# Mutating a minibinder against an Ancylostoma L-fucosyltransferase

The target, L-fucosyltransferase from Ancylostoma: MHHTKNKIMDFDLYRTHSNLMCIHIRKTDFDERNISTDMISTVEAANTIALQTGLSQFMIFGDDQEFMENMAQAIIENGNWDKDVVFVSKFEEYIDLYISSKLCKAFLISAVTSTFGWWLAFFAPGQDAIYYMPDTRPHADKRPSEELFLKTWRRYDG

The starting binder: DDDDDDLKKKLKRKLKLFLYFKANGLSEKEYKKLREEIKKLFREVIENGDEKILKDVIRFIRKVSR

The two are predicted to dock like this:
């Protein structure tokens, strides 16, 4: 209610009215199952998609603050961006969904077994630029088939 | 209050409807319409709901995605 509005105003939608290349990462318990986000390939994919879609600002969502901050730095370096254009979320999940629904003109799902990443992408306005990264690593629970993703969503192979 | 609970219930029904149609086939036109309706309801719930309602919505979203 009022707290949610204050959090949104603190994010300052006017400063982030630009179209965002959004990324969701998953680390924590996914590391143990070898299904977590891969830093190098995700940074390369995010920068490639941003260039292809004409986007110059980024938003990273996820469950590991240190990993996300490291990814932000890697995006900056890999794409030669200003540091002011890569944002890392510290918000609660419902704020993340709201932000995605307003600003994400492209979206990269970096850990395909994360249901929350799927919903972030669902809410994004950039439905013509939703990408998911297939995971070819050996692991016990490769959950999603191609049928899980919406028909317009695209597999990112590299 | 009762209006906030109604919004939550409407959102939950739309999410269930979407997932049902996704499982049974969903045209691009139907997908776009349902997504916009869900997005609008979600924004209304976020703007009007208290933290308990918002966390219940997130728990519901994760539950129905299994």
């Amino acid at each position: 209610m009022h707290h949610t509005k204050n959090k949104i105003m603190d994010f300052d939608l006017y400063r982030t009215h630009s179209n965002l290349m959004c990324i969701h990462i998953r680390k924590t318990d996914f590391d143990e199952r070898n299904i977590s986000t891969d830093m190098i390939s995700t940074v390369e994919a995010a920068n490639t998609i941003a260039l292809q879609t004409g986007l110059s600002q980024f938003m990273i969502f996820g469950d590991d603050q240190e990993f996300m901050e490291n990814m932000a730095q890697a995006i900056i370096e890999n794409g030669n961006w200003d540091k002011d254009v890569v944002f890392v979320s510290k918000f609660e999940e419902y704020i993340d969904l709201y932000i995605s629904s307003k600003l994400c003109k492209a979206f990269l799902i970096s850990a395909v077994t994360s249901t929350f990443g799927w919903w972030l992408a669902f809410f994004a306005p950039g439905q013509d630029a939703i990408y998911y990264m297939p995971d070819t690593r050996p692991h016990a629970d490769k959950r999603p088939s191609e049928e899980l993703f919406l028909k317009t969503w695209r597999r990112y192979d590299g | 209050d009762d209006d906030d609970d109604d919004l939550k219930k409407k959102l939950k029904r739309k999410l269930k409807l979407f997932l049902y149609f996704k499982a049974n086939g969903l045209s691009e036109k139907e997908y776009k319409k349902l997504r916009e309706e869900i997005k609008k309801l979600f924004r209304e719930v976020i703007e009007n709901g208290d933290e308990k309602i918002l966390k219940d919505v997130i728990r519901f979203i994760r539950k129905v995605s299994r």

Every structure and binding outcome here comes from prediction, not from measurement.

## Candidate 1

Ile38Glu + Arg43Glu + Glu51Asp underperforms the starting binder badly in silico. No reliable complex is predicted. In the parent, Ile38 on helix 2 lies against the target's Phe122 and Phe123, while Arg43 meets its Tyr98 and hydrogen-bonds to its Ser101 backbone. Burying a carboxylate against two phenyl rings is probably costly, though the charge reversal at 43 or the shorter acid on helix 3 may contribute.

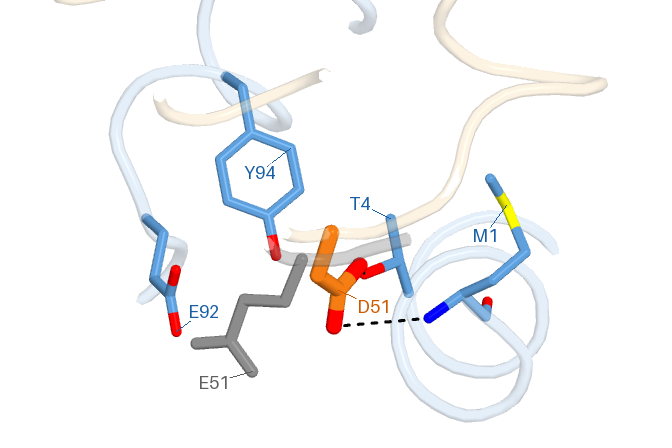
Glu51Asp near the target's Thr4, Glu92 and Tyr94, with the old side chain gray, the new one orange and target residues blue. In every panel, a dashed line is a polar contact in that particular model; the text follows the consensus of the predictions, so the two can differ.

## Candidate 2

Phe18Leu + Leu26Asp ranks far lower than the parent. Again the binder has no dependable placement. Phe18 on helix 1 rests against the target's Trp118 and Phe122, whereas Leu26, in a loop, only grazes its Lys151. Losing the aromatic ring is the likelier problem, but the two mutations are not separated.

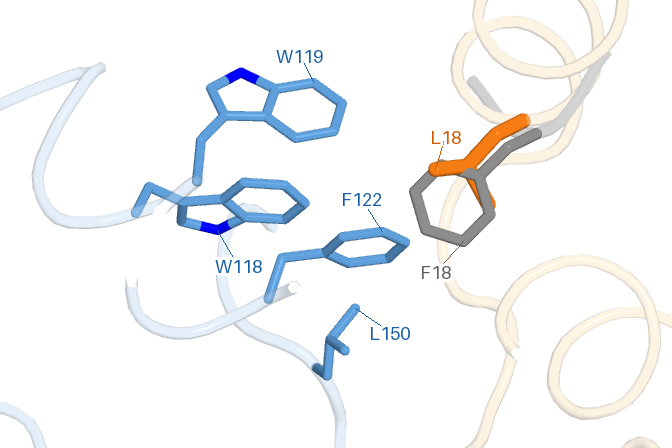
Phe18Leu beside the target's Trp118, Trp119, Phe122 and Leu150.

## Candidate 3

Arg43Lys + Gly49Arg is inferior by the score. Lys43 gives up arginine's contacts with the target's Tyr98 and Ser101 and puts a positive charge near its Lys102. The new loop arginine offers little in return, just brushing the target's Thr4.

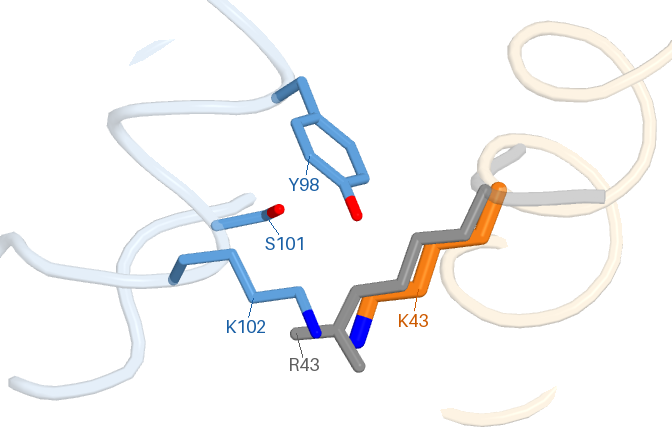
Arg43Lys with the target's Tyr98, Ser101 and Lys102.

## Candidate 4

Leu19Met is predicted to be beneficial, and becomes the parent. Both side chains reach from helix 1 to the target's Trp119, and the binder actually sheds two contacts on helix 2, so the contacts alone do not explain the gain. Flexible, sulfur-bearing methionine may simply fit the indole better.

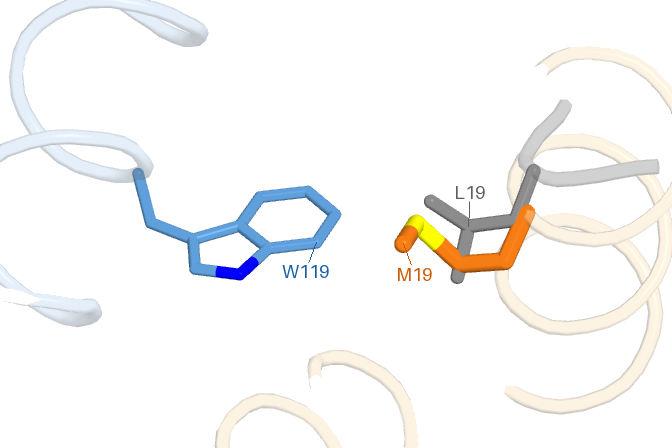
Leu19Met next to the target's Trp119.

## Candidate 5

Lys22Ile + Glu47Asp is predicted to be strongly deleterious. No credible complex forms. The parent's Lys22, on helix 1, lays its chain along the target's Trp118, Leu148 and Leu150 and hydrogen-bonds to the Leu148 backbone, while Glu47 on helix 2 bonds to the target's Tyr98. Both replacements are shorter and less suited to a helix, and either could be responsible.

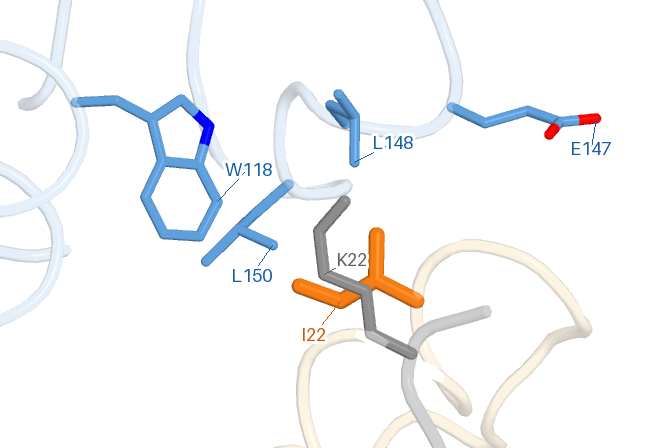
Lys22Ile with the target's Trp118, Glu147, Leu148 and Leu150.

## Candidate 6

Asp1Asn + Ile38Ala + Ile58Val ranks lower. The binder's first residue makes no lasting contact in either form. Ala38 keeps the target's Phe122 but cannot reach Phe123, and Val58 on helix 3 keeps the target's Glu93 and Tyr94 but loses Leu97. Hydrophobic coverage thus thins in two places.

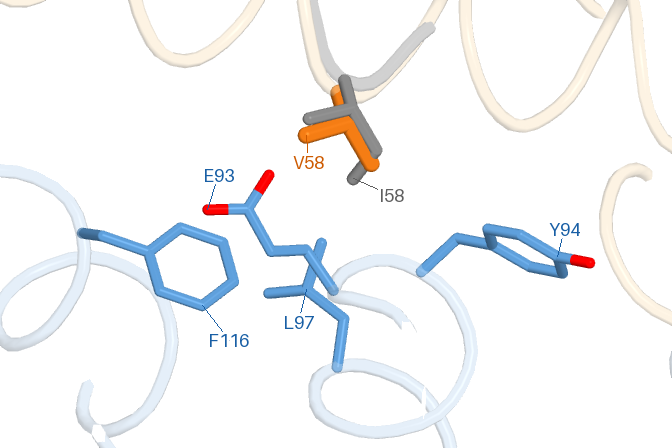
Ile58Val with the target's Glu93, Tyr94, Leu97 and Phe116.

## Candidate 7

Ile58Val alone is predicted to be neutral, and the parent is kept. Contact with the target's Leu97 again disappears, as does the hydrogen bond from the binder's Glu47, but its Glu51 and Lys55 now engage the target's Tyr94. Since valine is tolerated here, Ile38Ala becomes the main suspect in candidate 6.

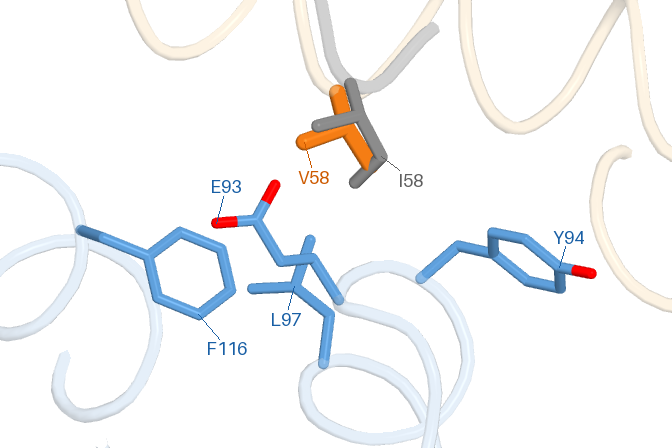
The single mutation Ile58Val among the target's Glu93, Tyr94, Leu97 and Phe116.

## Candidate 8

Lys22Gly + Asp50Ser underperforms by a wide margin in silico. Glycine forfeits all of lysine's contacts around the target's Trp118 and Leu148, and may also loosen helix 1. Position 50, in the loop before helix 3, has no stable partner either way, although that does not clear it.

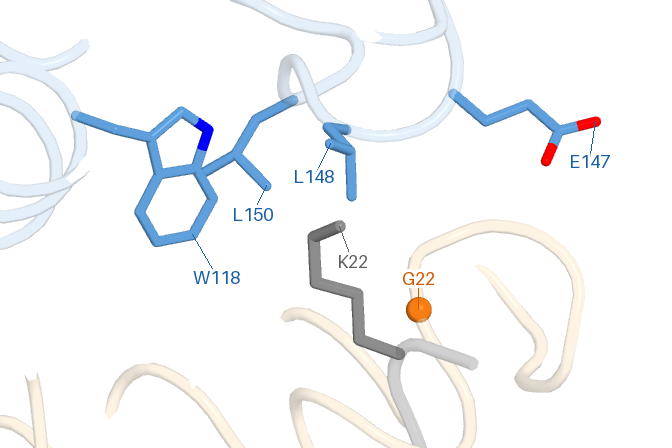
Lys22Gly beside the target's Trp118, Glu147, Leu148 and Leu150.

## Candidate 9

Arg35Lys + Glu47Asp + Arg62Lys is far inferior by the score. Lys35 on helix 2 keeps the target's Phe122 and adds Leu150. Asp47 trades a hydrogen bond with the target's Tyr98 for a salt bridge with Lys102, and Lys62 on helix 3 still pairs with the target's Glu93 but leaves Phe116. Two more salt bridges appear elsewhere, while the binder's Phe42 and Ile46 lose the target's Tyr98 and Tyr94, respectively. Exposed ion pairs seem a poor substitute for aromatic packing.

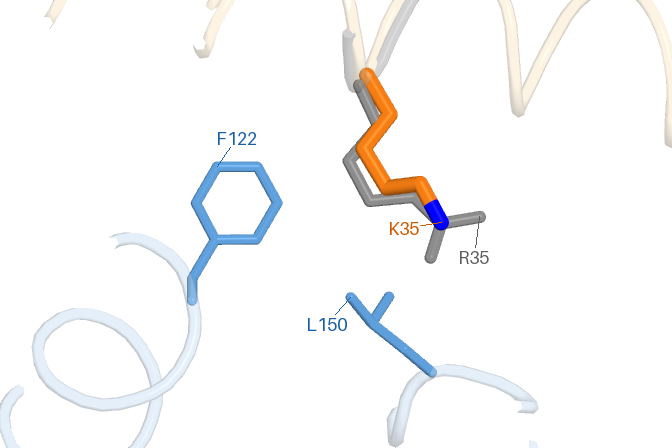
Arg35Lys near the target's Phe122 and Leu150, with the old binder laid onto the new pose.

## Candidate 10

Asp50Gln ranks much lower. Neither residue holds on to the target, and the only contact lost is between the binder's Ile46 and the target's Tyr94, which hardly accounts for so large a drop. Aspartate may cap the start of helix 3 or shape the loop. If so, Asp50Ser could have contributed to candidate 8's result.

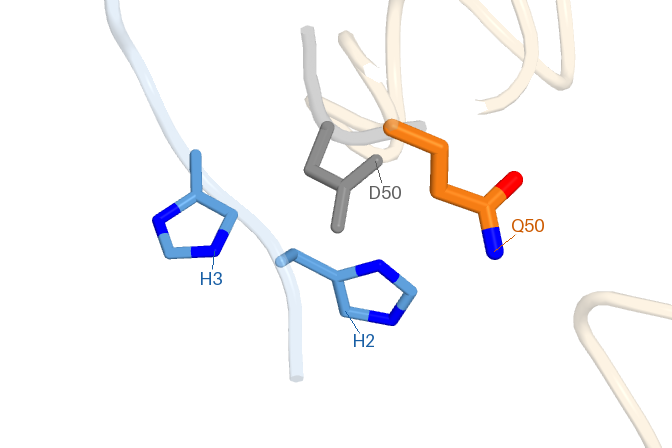
Asp50Gln with the target's His2 and His3.

## Candidate 11

Lys39Arg + Ile46Val outperforms the parent in silico and replaces it. On helix 2, Lys39 touches only the target's Phe123, whereas arginine also reaches Pro125 and hydrogen-bonds to the backbone of Ser101 and Phe123. Val46 keeps the target's Tyr98 and gives up Tyr94, which the binder's Phe42 picks up. A guanidinium bridging two backbone sites is a plausible source of the gain, though it is not tested alone.

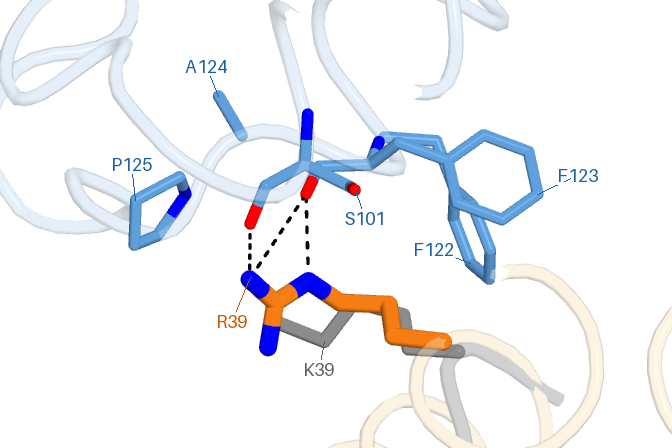
Lys39Arg with the target's Ser101, Phe122, Phe123, Ala124 and Pro125.

## Candidate 12

Glu28Met + Tyr31Met + Phe42Asn is predicted to be highly deleterious. Along helix 2, Met28 gains the target's Lys151, but Met31 loses tyrosine's hydrogen bond to the target's Gln127 and its contact with Leu150. Phe42 spans the target's Tyr94, Leu97, Tyr98 and Phe123, of which asparagine retains only the last. A small polar amide probably suits this greasy surface poorly, though the loss of Tyr31 may matter as much.

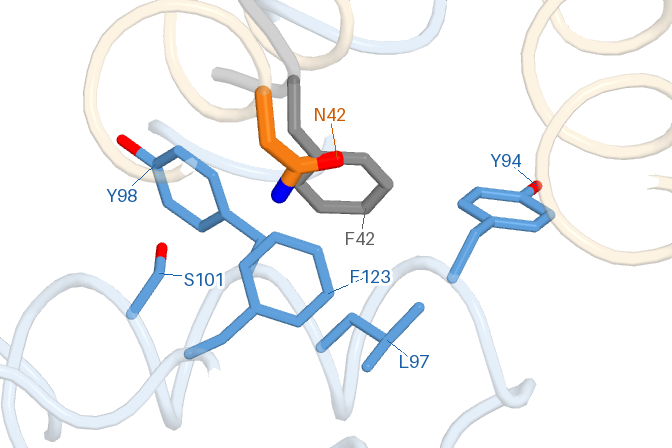
Phe42Asn facing the target's Tyr94, Leu97, Tyr98, Ser101 and Phe123.

## Candidate 13

Lys22Ala + Leu54Phe ranks far below the parent. Alanine reaches none of lysine's partners, the target's Trp118, Leu148 and Leu150. Phe54 on helix 3 meets the target's Thr4 and Tyr94 just as leucine does, while the binder's Phe42 loses Tyr94, perhaps through crowding. Either mutation could carry the penalty.

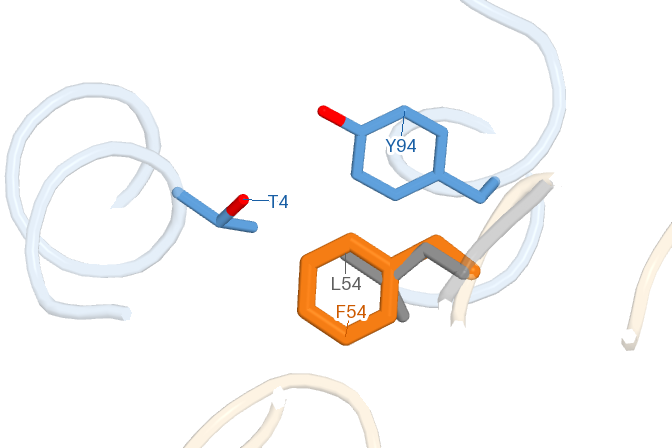
Leu54Phe against the target's Thr4 and Tyr94.

## Candidate 14

Leu15Met underperforms in silico. From helix 1, methionine keeps the target's Trp119 and adds Phe123, and its neighbors gain contacts too. On helix 2, however, Phe42 loses the target's Tyr94 and Arg43 loses its Lys102. In this parent, a closer fit on one side may come at the other's expense.

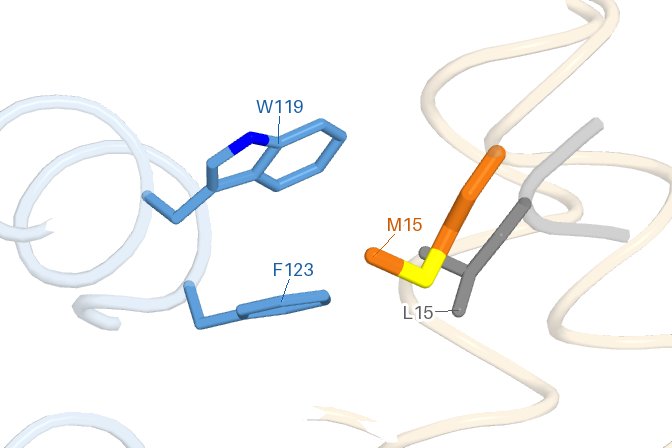
Leu15Met with the target's Trp119 and Phe123.

## Candidate 15

Lys22Leu + Phe42Met + Gly49Lys is superior by the score and becomes the parent. The binder shifts on the target. Leu22 has no persistent partner, and Met42 retains only the target's Phe123. The loop, however, is newly engaged: where glycine touches nothing, Lys49 forms a salt bridge with the target's Asp12, lies along Ile8, Met9 and Tyr98, and hydrogen-bonds through its backbone to Asn6. This anchor near the target's N-terminus probably outweighs the losses, though no mutation is isolated. Evidently neither Lys22 nor Phe42 is indispensable.

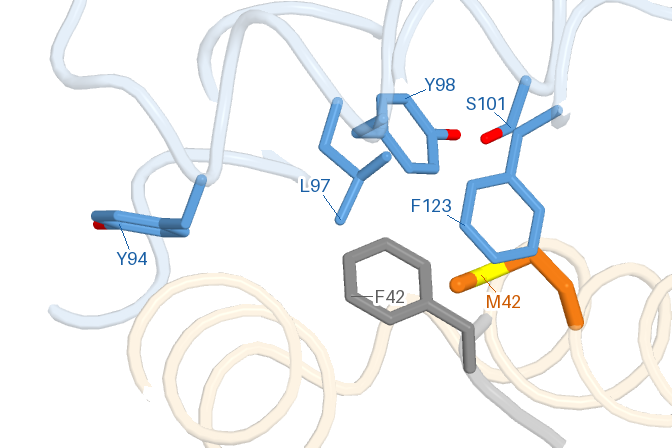
Phe42Met beside the target's Tyr94, Leu97, Tyr98, Ser101 and Phe123.

## Candidate 16

Ile38Glu + Val46Ala + Arg62Gln is greatly inferior by the score. The prediction settles on no trustworthy arrangement. As in candidate 1, an acid replaces the isoleucine covering the target's Phe122 and Phe123. Alanine also shortens the side chain facing the target's Tyr98 and Lys102, and glutamine cannot form the salt bridge with its Glu93, so all three mutations are suspect.

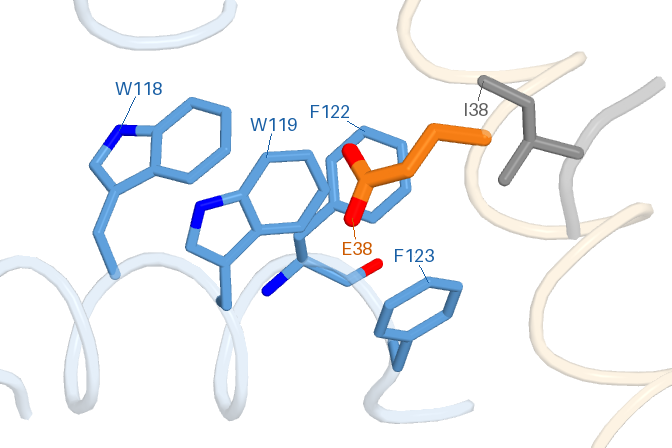
Ile38Glu near the target's Trp118, Trp119, Phe122 and Phe123, with the variant laid onto the earlier design's pose.

## Candidate 17

Lys55Trp + Ile58Met + Ile61Val underperforms severely in silico. The binder's position is left uncertain. All three mutations alter the contact face of helix 3, where the parent's Lys55 meets the target's Tyr94, Ile58 sits among its Glu93, Tyr94, Leu97 and Phe116, and Ile61 touches its Trp119. Reshaping them together may spoil a close fit.

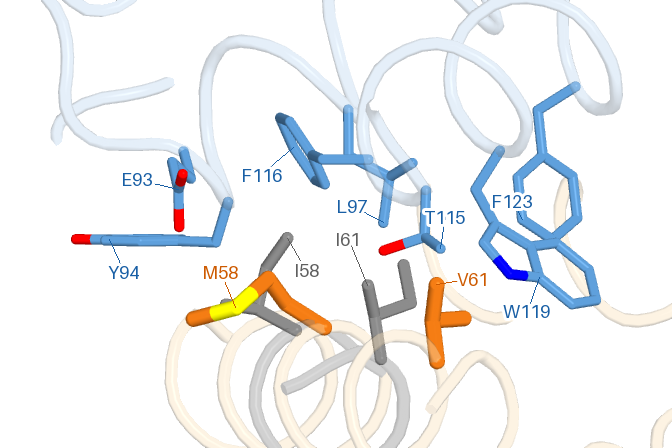
Ile58Met and Ile61Val with the target's Tyr94, Leu97, Phe116 and Trp119.

## Candidate 18

Lys49Arg + Glu51Gly + Ile58Tyr ranks much lower. Arg49 loses the salt bridge to the target's Asp12 and only skims its Lys5 and Met9. Gly51 abandons glutamate's hydrogen bonds to the target's Tyr94 and to the backbone of Lys7 and Ile8. Tyr58 keeps isoleucine's partners and adds a hydrogen bond to the target's Glu93, so the dismantled N-terminal anchor is the likelier cause.

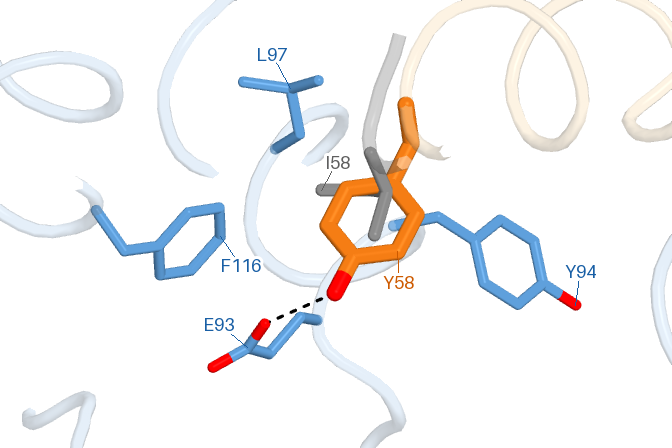
Ile58Tyr among the target's Glu93, Tyr94, Leu97 and Phe116.

## Candidate 19

Leu15Met + Arg35Ala ranks higher and is carried forward. Met15 again adds the target's Phe123 to Trp119, while Ala35 keeps the target's Phe122 and releases Leu150. The binder's Phe18 now reaches Leu150, its Leu22 meets the target's Trp118, and its Tyr31 hydrogen-bonds to the target's Lys151 backbone. Removing arginine may let these residues settle closer. Leu15Met alone ranks lower in candidate 14, so its effect may depend on Ala35 or on the shifted pose.

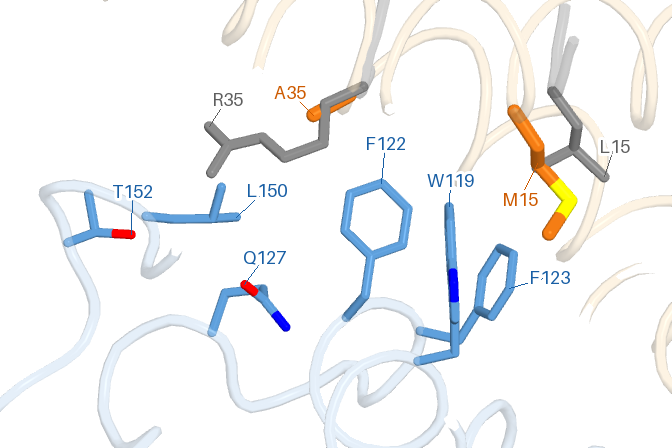
Leu15Met and Arg35Ala with the target's Trp119, Phe122, Phe123 and Leu150.

## What the target wants from a binder

Candidate 19 is the best overall, ranking far above the start with a confidently predicted interface. It carries Leu15Met + Leu19Met + Lys22Leu + Arg35Ala + Lys39Arg + Phe42Met + Ile46Val + Gly49Lys.

The final binder: DDDDDDLKKKLKRKMKLFMYFLANGLSEKEYKKLAEEIRKLMREVVENKDEKILKDVIRFIRKVSR

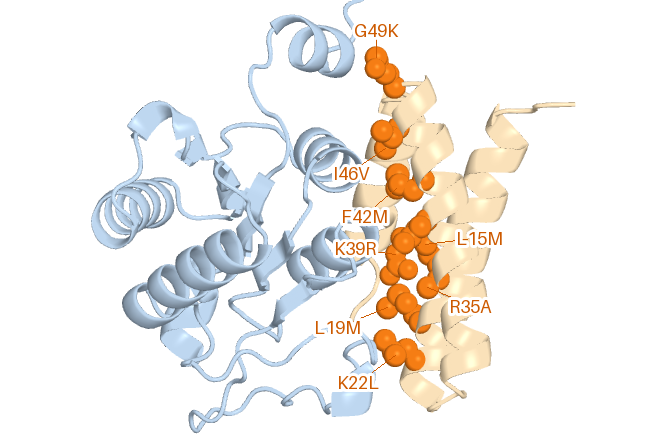
The final complex, with the target pale blue, the binder pale orange and the side chains that differ from the start as orange spheres.

The predictions favor hydrophobic cover for the target's Trp118, Trp119, Phe122 and Phe123. The binder supplies it through methionines at 15, 19 and 42, Phe18, Leu22 and Ile38, with a small residue sufficient at 35. Aliphatic side chains at 46, 54, 58 and 61 extend that cover across the target's Tyr94, Leu97, Tyr98 and Phe116.

Around the rim, the predictions favor polar groups with specific partners. The binder's Tyr31 and Arg39 hydrogen-bond to the target's backbone, Arg62 pairs with the target's Glu93, and Lys49 and Glu51 hold the target's N-terminal region. Asp50 is worth keeping despite having no steady partner.

The predictions disfavor giving up Asp50 for glutamine and, less certainly because other mutations accompany them, a charged or tiny residue at 38, a polar one at 42, arginine at 49, aspartate at 47, and removal of the rings at 18 and 31. Extra salt bridges do not appear to repay lost packing, and a mutation that ranks lower on one parent can still belong in a better design on another.